# Minibinder replacements against the Cytobacillus DUF4397 domain-containing protein

Target sequence: MVQQSSSEQKVLQKMSSPANQLLNQNLDALGSIQFFHLSSSSKMIDIFINGVKIYKQISYKQLTNKLALPASSYHIDIYPTDVMVSSLLSRKIEVLPETLHNIALSGEANDMKYTDTPTSIAIPNSLNAKFIHLVADGPSFKPVILAPKSEELPLIQYKQSSKWMNLSPSMLQGCIYGYPYRDYLTSFRFPLQPQKQHLIYIFGSVTGDPPLELMVLIQ

Starting binder: MKEFTEKQKRKIVKELVEILKGQNLTFEEVIQKAILYAALRIEASGERGPRIDSDSIEKVYNELQKEN

This is the structural model for those sequences.
């Protein structure tokens, strides 16, 4: 007598013991993930993790809530809202324990990219900041600090970031220049908060549509 | 990716409620468990598994609250 399990029965059999153990226990070794929609297409998107739609109708320049997840590998899918045929982005990411993964989505709809800027959940002992270049059509950028202390930072390319800068609590002021011609692109002026990390995103388009701008994520 | 039928959505909700019943879960914890459930189904089947929409997660959470 020959017996055959259905595909669904085989899936259920493979899941029975690991599923009970994993799904019934408390979650440990958590990291967190947060998405920042900086794709210049300005289309609304839906965000899936492992096929679960966790965020919907996310607009350009919108930051999602944080989601805590066990440290593991996850599959991220980004779709235009109400479109289910072709994804804008499909990638595996790693979530590390005690780490906030700041995932910025950039580029045009037909060439969407992601950039993970991990930050520690541990309380920092100093004020720091970092620039993140997310202007897909832009040249290499040089951030130039004019206040509180004059400093020119190394060039950063699309999807690169500067090193963390340790700063004093003050107004951070300066300019972004494009290379190789040192073209003035834009300026910035942000208050810095003591004992906080500042993610300074440079995004938009050098064409001006949408505008080139900076936004600061304070953590 | 295809939208789930209402039958498929009800099946996913029923399965998750059965697996998770008896636990005092916050809404965020239900989301976390759903993400892990989806990963286990993908690994067991060898395919990208069924999509779980936000309405289905909300129904799971609400059903679990009825038992507490």
């Amino acid at each position: 007598m020959v017996q055959q399990s259905s595909s669904e029965q085989k899936v259920l059999q493979k899941m029975s013991s690991p599923a009970n153990q994993l799904l019934n226990q408390n979650l440990d070794a958590l990291g967190s993930i947060q998405f920042f929609h900086l794709s210049s297409s300005s289309k609304m998107i839906d965000i899936f993790i492992n096929g679960v739609k966790i965020y919907k109708q996310i607009s350009y320049k919108q930051l999602t809530n944080k989601l805590a997840l066990p440290a593991s590998s996850y599959h991220i899918d980004i779709y235009p809202t109400d479109v289910m045929v072709s994804s804008l982005l499909s990638r595996k990411i790693e979530v590390l324990p005690e780490t906030l993964h700041n995932i910025a989505l950039s580029g045009e709809a037909n060439d969407m990219k992601y950039t993970d800027t991990p930050t520690s959940i541990a309380i920092p002992n100093s004020l720091n900041a970092k620039f993140i270049h997310l202007v897909a059509d832009g040249p290499s950028f040089k951030p130039v600090i004019l206040a509180p202390k004059s400093e020119e930072l190394p060039l950063i390319q699309y999807k690169q970031s500067s090193k963390w800068m340790n700063l004093s609590p003050s107004m951070l002021q300066g300019c972004i220049y494009g290379y190789p011609y040192r073209d003035y692109l834009t300026s910035f002026r942000f208050p810095l908060q003591p004992q906080k990390q500042h993610l300074i995103y440079i995004f938009g388009s050098v064409t001006g549509d949408p505008p080139l701008e900076l936004m600061v994520l304070i953590q | 990716m295809k939208e789930f039928t209402e039958k498929q959505k009800r099946k996913i909700v029923k399965e998750l409620v059965e697996i998770l019943k008896g636990q005092n879960l916050t809404f965020e914890e239900v989301i976390q468990k759903a993400i892990l459930y989806a990963a286990l189904r993908i690994e067991a089947s060898g395919e990208r598994g069924p999509r779980i929409d936000s309405d289905s997660i909300e129904k799971v959470y609400n059903e679990l609250q009825k038992e507490n």

All structures and binding outcomes here come from computation, not experiment.

## p.Gly49Pro

Problem: Binder Gly49 sits in a loop, with no steady target contact. What does proline do here?

Solution: Predicted binding is reduced, so the starting design remains the incumbent. Proline gains no contact, while binder Arg41 and Ala44 lose interactions with target Met15 and Lys14. The loop may need glycine's flexibility.

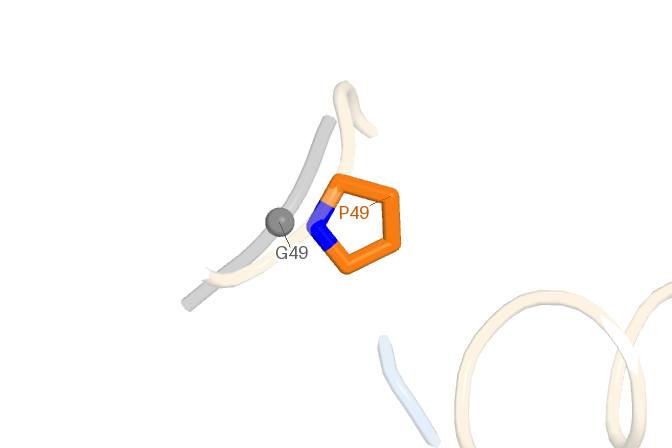
The p.Gly49Pro site, with old in gray, new in orange and no target residues (blue elsewhere) close enough to draw. Only one of the repeated predictions is pictured each time, with dashes for its possible hydrogen bonds; the discussion ignores those that don't recur across predictions.

## p.Glu15Asp + p.Gln23Gly + p.Ile35Thr

Problem: Binder Glu15 lies near target Glu8, and binder Gln23 hydrogen-bonds to target Leu23 and Asn24. In helix 2, binder Ile35 nestles among target Ile49, Val52, Ile54, Leu69 and Tyr74. How do smaller residues fare?

Solution: The mutant is far less likely to bind, by the model, and cannot be placed reliably. Polar threonine probably suits that hydrophobic pocket poorly, though its effect is not isolated.

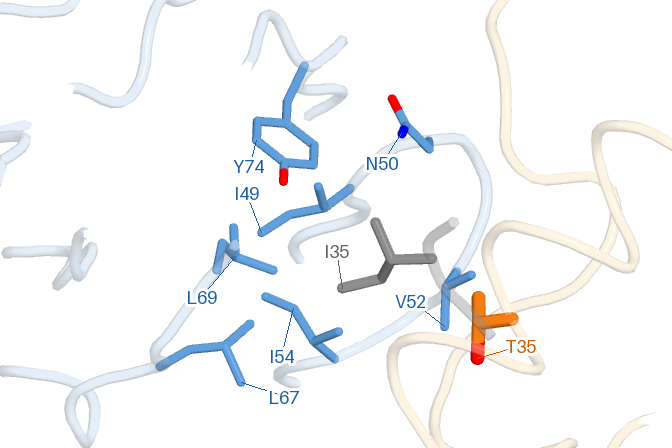
The p.Ile35Thr replacement, overlaid on the incumbent's pose, among target Ile49, Val52, Ile54, Leu69 and Tyr74.

## p.Gln32Leu

Problem: Binder Gln32, in helix 2, touches target Leu27 and Ala68 and hydrogen-bonds to the latter's backbone. Can leucine substitute?

Solution: Predicted binding is greatly reduced, with no dependable pose. Leucine's side chain cannot form that hydrogen bond, a likely cause.

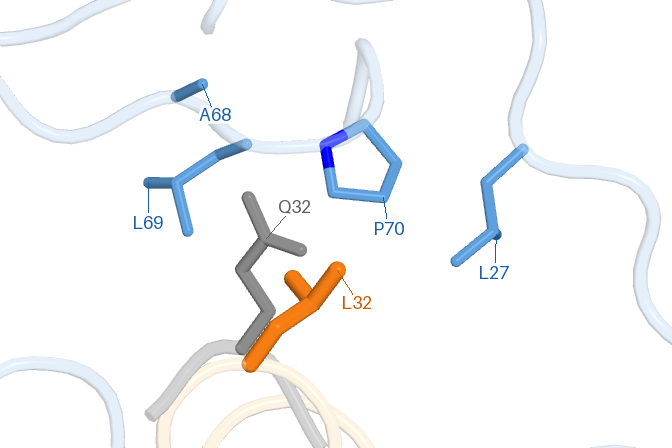
The p.Gln32Leu replacement beside target Leu27 and Ala68.

## p.Arg51Ala

Problem: Binder loop residue Arg51 contacts target Phe48 and Gly51 and hydrogen-bonds to Tyr79. What follows from shortening it?

Solution: Predicted binding is essentially unchanged, and the incumbent stays. Alanine still reaches target Phe48, suggesting that arginine's charged tip is dispensable.

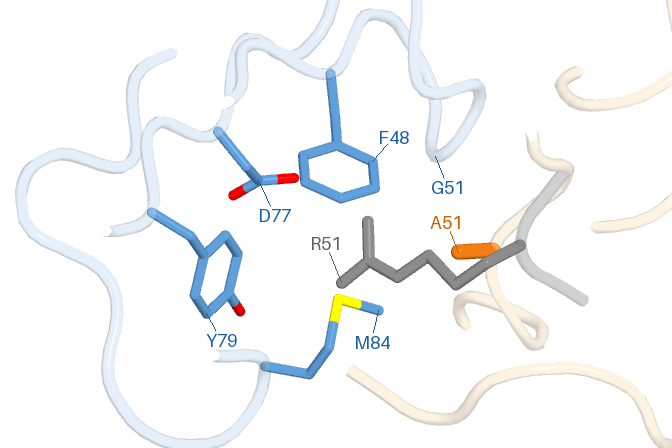
The p.Arg51Ala replacement near target Phe48, Gly51 and Tyr79.

## p.Ile19Asn + p.Lys33Tyr + p.Arg51Asn

Problem: Binder Ile19 (helix 1) touches target Leu23, binder Lys33 (helix 2) hydrogen-bonds to the target backbone at Leu23 and Gln25, and binder Arg51 meets target Phe48. What if all three change?

Solution: Expected affinity holds about level, and the mutant is not adopted. In a shifted pose, binder Asn19 and Asn51 make little contact, while Tyr33 lies against target Met15, Ala19 and Leu22. New packing may offset lost hydrogen bonds.

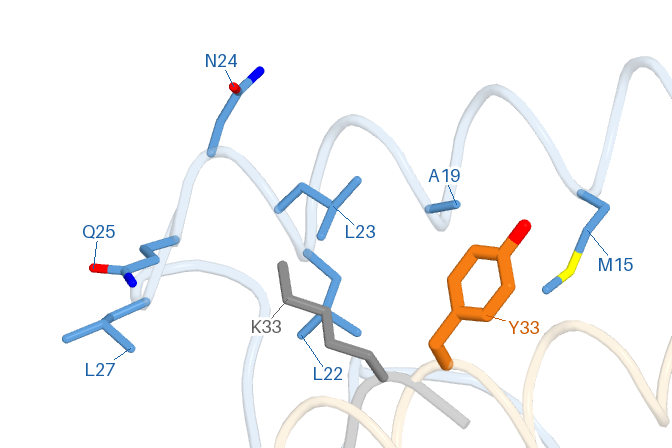
The p.Lys33Tyr replacement with target Met15, Ala19, Leu22 and Leu23.

## p.Gln23Phe + p.Ala38Tyr + p.Ile52Met

Problem: Binder Gln23 bonds to target Leu23 and Asn24, binder Ala38 abuts target Asn50, and binder Ile52 pairs with the target backbone at Gly51 and Lys53. How does this combination fare?

Solution: Predicted binding is reduced, and the pose is uncertain. Tyrosine may crowd target Asn50, but the other replacements could also be responsible.

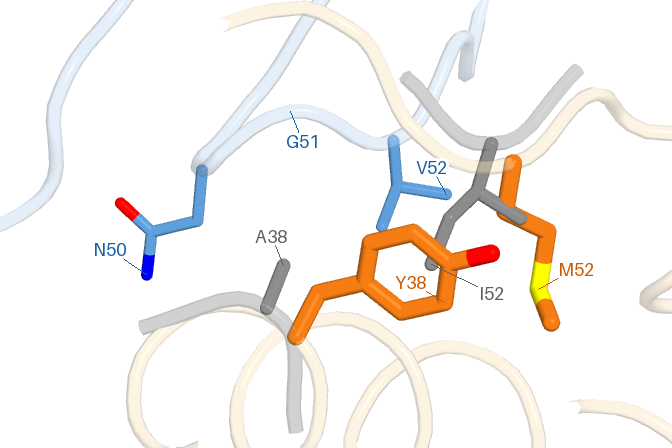
The p.Ile52Met and p.Ala38Tyr replacements around target Asn50, Gly51 and Val52.

## p.Lys2Glu + p.Lys33Ile + p.Ile42Tyr

Problem: In the binder, Lys2 has no steady partner, Lys33 bonds to target Leu23 and Gln25, and Ile42 grazes target Asn50. What do these replacements do?

Solution: They are expected to reduce affinity. The binder shifts, its Ile33 meets target Leu22, and its Glu2 and Tyr42 find no lasting contact. Hydrogen bonds lost at binder positions 23 and 33 may explain the decline.

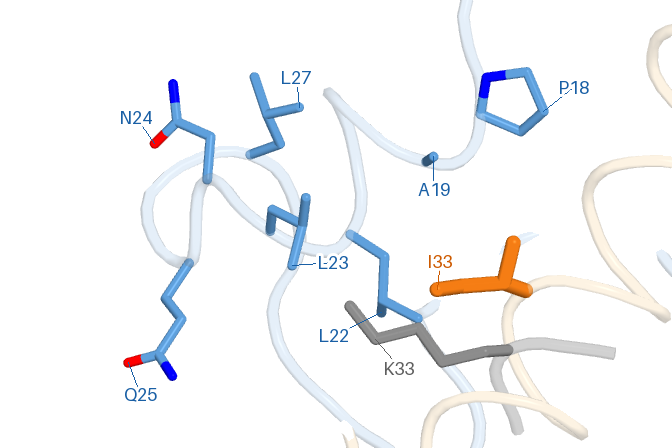
The p.Lys33Ile replacement near target Leu22, Leu23 and Gln25.

## p.Ala38Gly

Problem: Binder Ala38, in helix 2, rests against target Asn50. What does removing its methyl group do?

Solution: Predicted binding is greatly improved, and this mutant becomes the incumbent. Glycine only brushes target Asn50, but binder Ile42 now packs against target Asn50 and His75, and binder Arg48 against target Asp77. Glycine usually destabilizes helices, yet here it probably lets the helix settle closer.

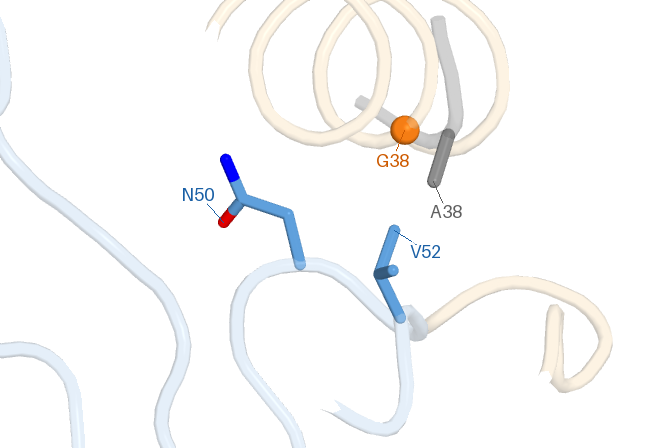
The p.Ala38Gly replacement beside target Asn50 and Val52.

## p.Gln23Arg + p.Pro50Leu + p.Arg51Lys

Problem: In the binder's loops, Gln23 bonds to target Leu23, Pro50 skims target Gly51, and Arg51 contacts target Phe48, Tyr79 and Met84. How does this mutant compare?

Solution: It is less likely to bind, by the model. Binder Leu50 reaches target Val52, but binder Arg23 touches target Leu23 without the hydrogen bond, and binder Lys51 merely grazes target Gly51. These losses, or a looser loop, may outweigh the gain.

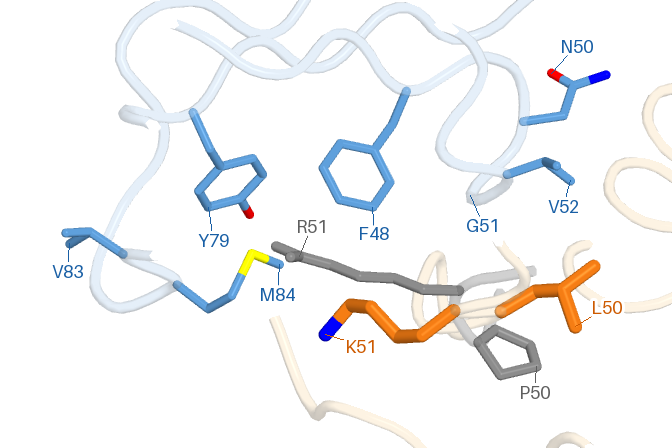
The p.Arg51Lys and p.Pro50Leu replacements near target Phe48, Val52 and Tyr79.

## p.Gly49Pro

Problem: Binder Gly49 still lacks a steady partner. Does proline behave differently with Gly38 in the binder?

Solution: Again, predicted binding is reduced. Proline makes no lasting contact, and neighboring Arg48 loses its salt bridge to target Asp77, perhaps because the stiffer loop misdirects it.

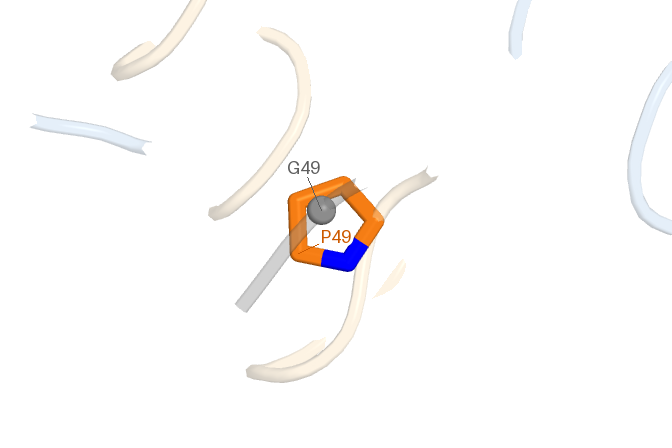
The p.Gly49Pro replacement, with no target residue near enough to show.

## p.Glu29Gly

Problem: Binder Glu29, in helix 2, makes no consistent target contact. Does glycine matter here?

Solution: Expected affinity drops sharply. Glycine has no partner either, while distant contacts rearrange: binder Arg51 leaves target Phe48 and Tyr79, and binder Asp53 and Ser54 engage target Lys53. Local contacts offer no explanation, though a destabilized helix is plausible.

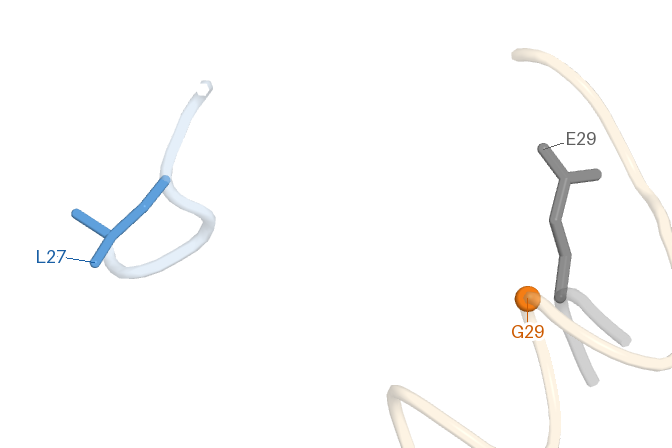
The p.Glu29Gly replacement near target Leu27.

## p.Ala34Val + p.Tyr37Val + p.Leu40Tyr

Problem: Along binder helix 2, Ala34 grazes target Val52, Tyr37 touches target Met15, and Leu40 touches target Leu22. What does reshaping this surface do?

Solution: Predicted binding is greatly reduced. Yet binder Val34 meets target Val52, binder Val37 meets target Leu23, and binder Tyr40 covers target Pro18, Ala19 and Leu22. These contacts do not explain the loss; two β-branched valines may strain the helix.

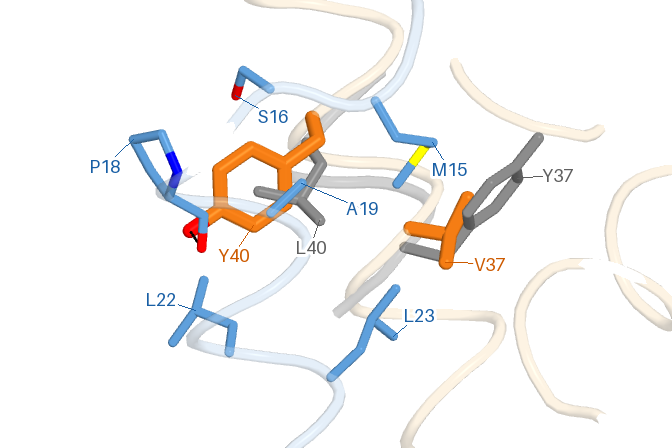
The p.Leu40Tyr and p.Tyr37Val replacements with target Met15, Pro18, Ala19, Leu22 and Leu23.

## p.Arg48His + p.Arg51Trp + p.Ile52Glu

Problem: In the binder loop, Arg48 forms a salt bridge with target Asp77, Arg51 contacts target Phe48, Tyr79 and Met84, and Ile52 pairs with the target backbone. What happens when all three change?

Solution: The model rates binding as less likely. Binder Glu52 keeps the pairing, and Trp51 turns toward target Gly51 and Val52. Binder His48 offers target Asp77 a hydrogen bond instead of a salt bridge, possibly a poor trade.

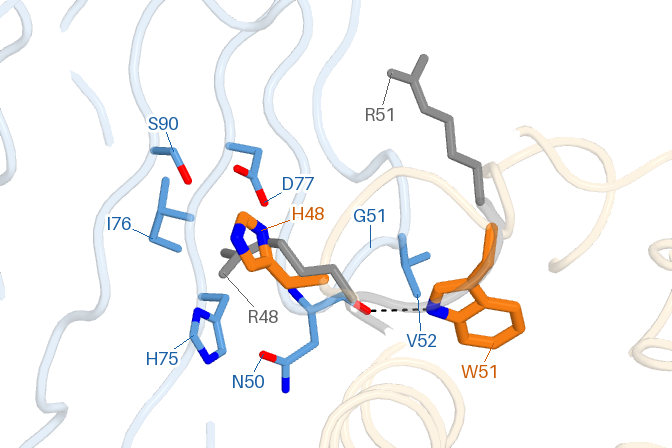
The p.Arg51Trp and p.Arg48His replacements near target Gly51, Val52, His75 and Asp77.

## p.Glu28Arg + p.Ala34Gly + p.Ile35Val

Problem: Binder Glu28 and Ala34 lightly touch target Ala68 and Val52, respectively, while binder Ile35 fills the hydrophobic pocket. How does this helix 2 mutant fare?

Solution: It is expected to reduce affinity substantially. Binder Arg28 has no steady partner, Gly34 still skims target Val52, and binder Val35 stays in the pocket but loses that valine. A less filled pocket and a weakened helix could both contribute.

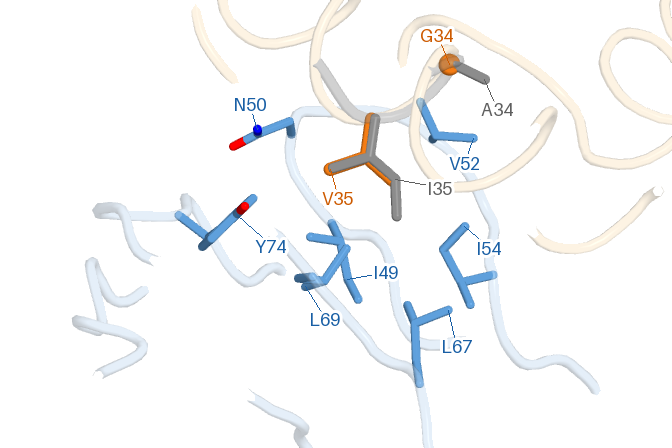
The p.Ile35Val and p.Ala34Gly replacements by target Ile49, Val52, Ile54 and Tyr74.

## p.Ile19Lys + p.Arg51Pro + p.Ser54Leu

Problem: Binder Ile19 contacts target Ala19 and Leu22, binder Arg51 contacts target Phe48, Tyr79 and Met84, and binder Ser54 (helix 3) brushes target Lys53 and Lys56. What do these replacements do?

Solution: Predicted binding is improved, giving a new incumbent. In the binder, Lys19 disengages, Pro51 retains target Phe48, and Leu54 grazes target Lys53 and Ile54. The pose shifts, moving binder Leu40 from target Leu22 to Asn20 and Leu23. That repacking or a stiffer loop may help, but no single replacement can be credited.

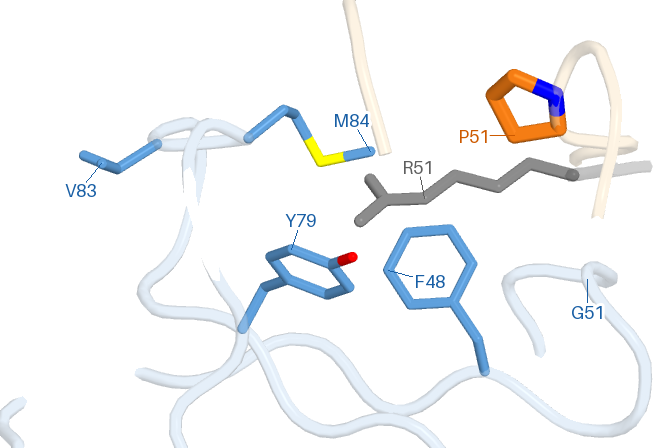
The p.Arg51Pro replacement beside target Phe48, Tyr79 and Met84.

## p.Arg48Tyr

Problem: Binder Arg48 touches target Gly51 and His75 and pairs its charge with Asp77. Can tyrosine serve?

Solution: Predicted binding is reduced. The ring contacts target Asn50, Gly51 and His75 but is uncharged, so the missing salt bridge is the likely cost.

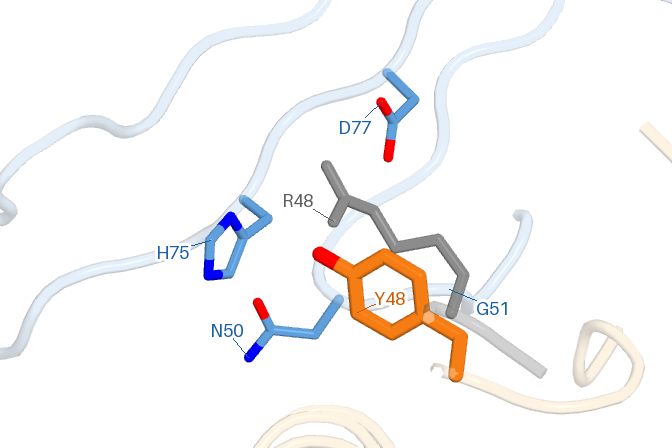
The p.Arg48Tyr replacement with target Asn50, Gly51, His75 and Asp77.

## p.Lys7Glu + p.Arg41Tyr + p.Arg48Tyr

Problem: Binder Lys7 (helix 1) and Arg41 (helix 2) lack steady contacts, while Arg48 bridges to target Asp77. What does replacing them together do?

Solution: Predicted binding is about unchanged, so the incumbent stays. In a shifted pose, binder Tyr41 lies against target Val11 and Met15, binder Tyr48 skims target Ser7 and Val11, and binder Glu7 remains free. The new packing may compensate for the lost salt bridge.

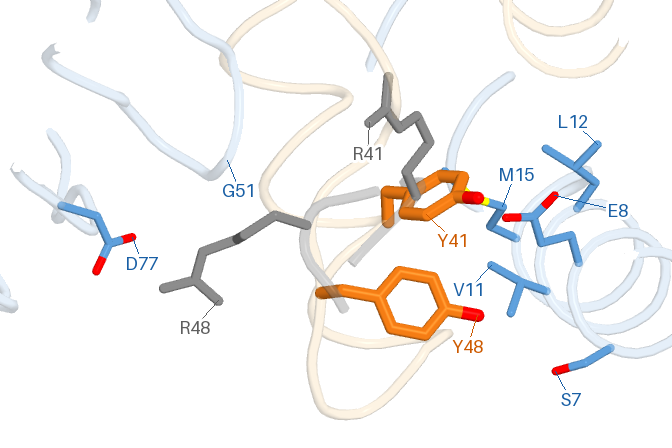
The p.Arg48Tyr and p.Arg41Tyr replacements with target Ser7, Val11, Met15 and Asp77.

## p.Ile19Lys + p.Ala38Gly + p.Arg51Pro + p.Ser54Leu

The best design carries these four replacements. It has a confidently modelled interface and greatly improved predicted binding over the start.

Final binder: MKEFTEKQKRKIVKELVEKLKGQNLTFEEVIQKAILYGALRIEASGERGPPIDLDSIEKVYNELQKEN

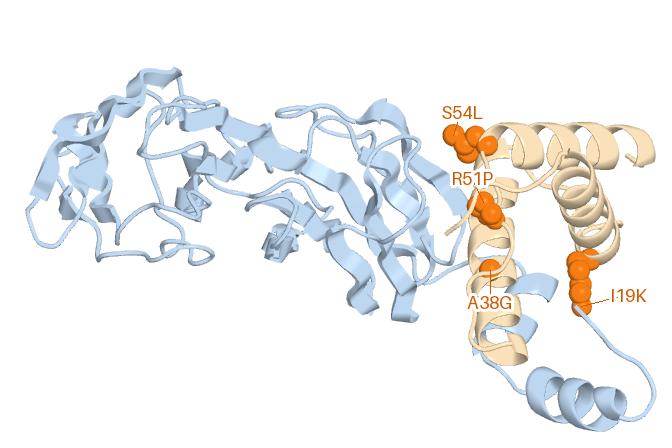
The final complex, with the target pale blue, the binder pale orange and side chains that differ from the start as orange spheres.

The predictions favor an interface built on binder helix 2. It places hydrophobic Ile35 in the pocket around target Ile49 and Tyr74, offers hydrogen bonds from Gln32 and Lys33 to the target backbone, and lays Leu36, Tyr37 and Leu40 over target Leu23. Opposite target Asn50, binder position 38 does best as glycine.

In the following binder loop, they favor positive Arg48 facing target Asp77, flexible Gly49, and backbone pairing from Ile52 to the target strand. Binder position 51 can be as small as alanine or proline while still touching target Phe48.

They disfavor binder Leu32, Gly29 and Pro49, and losing the Arg48 charge without compensation. Less certainly, since the evidence comes from combined replacements, they also disfavor a smaller or polar residue at binder position 35, bulk at 38 and added valines in helix 2.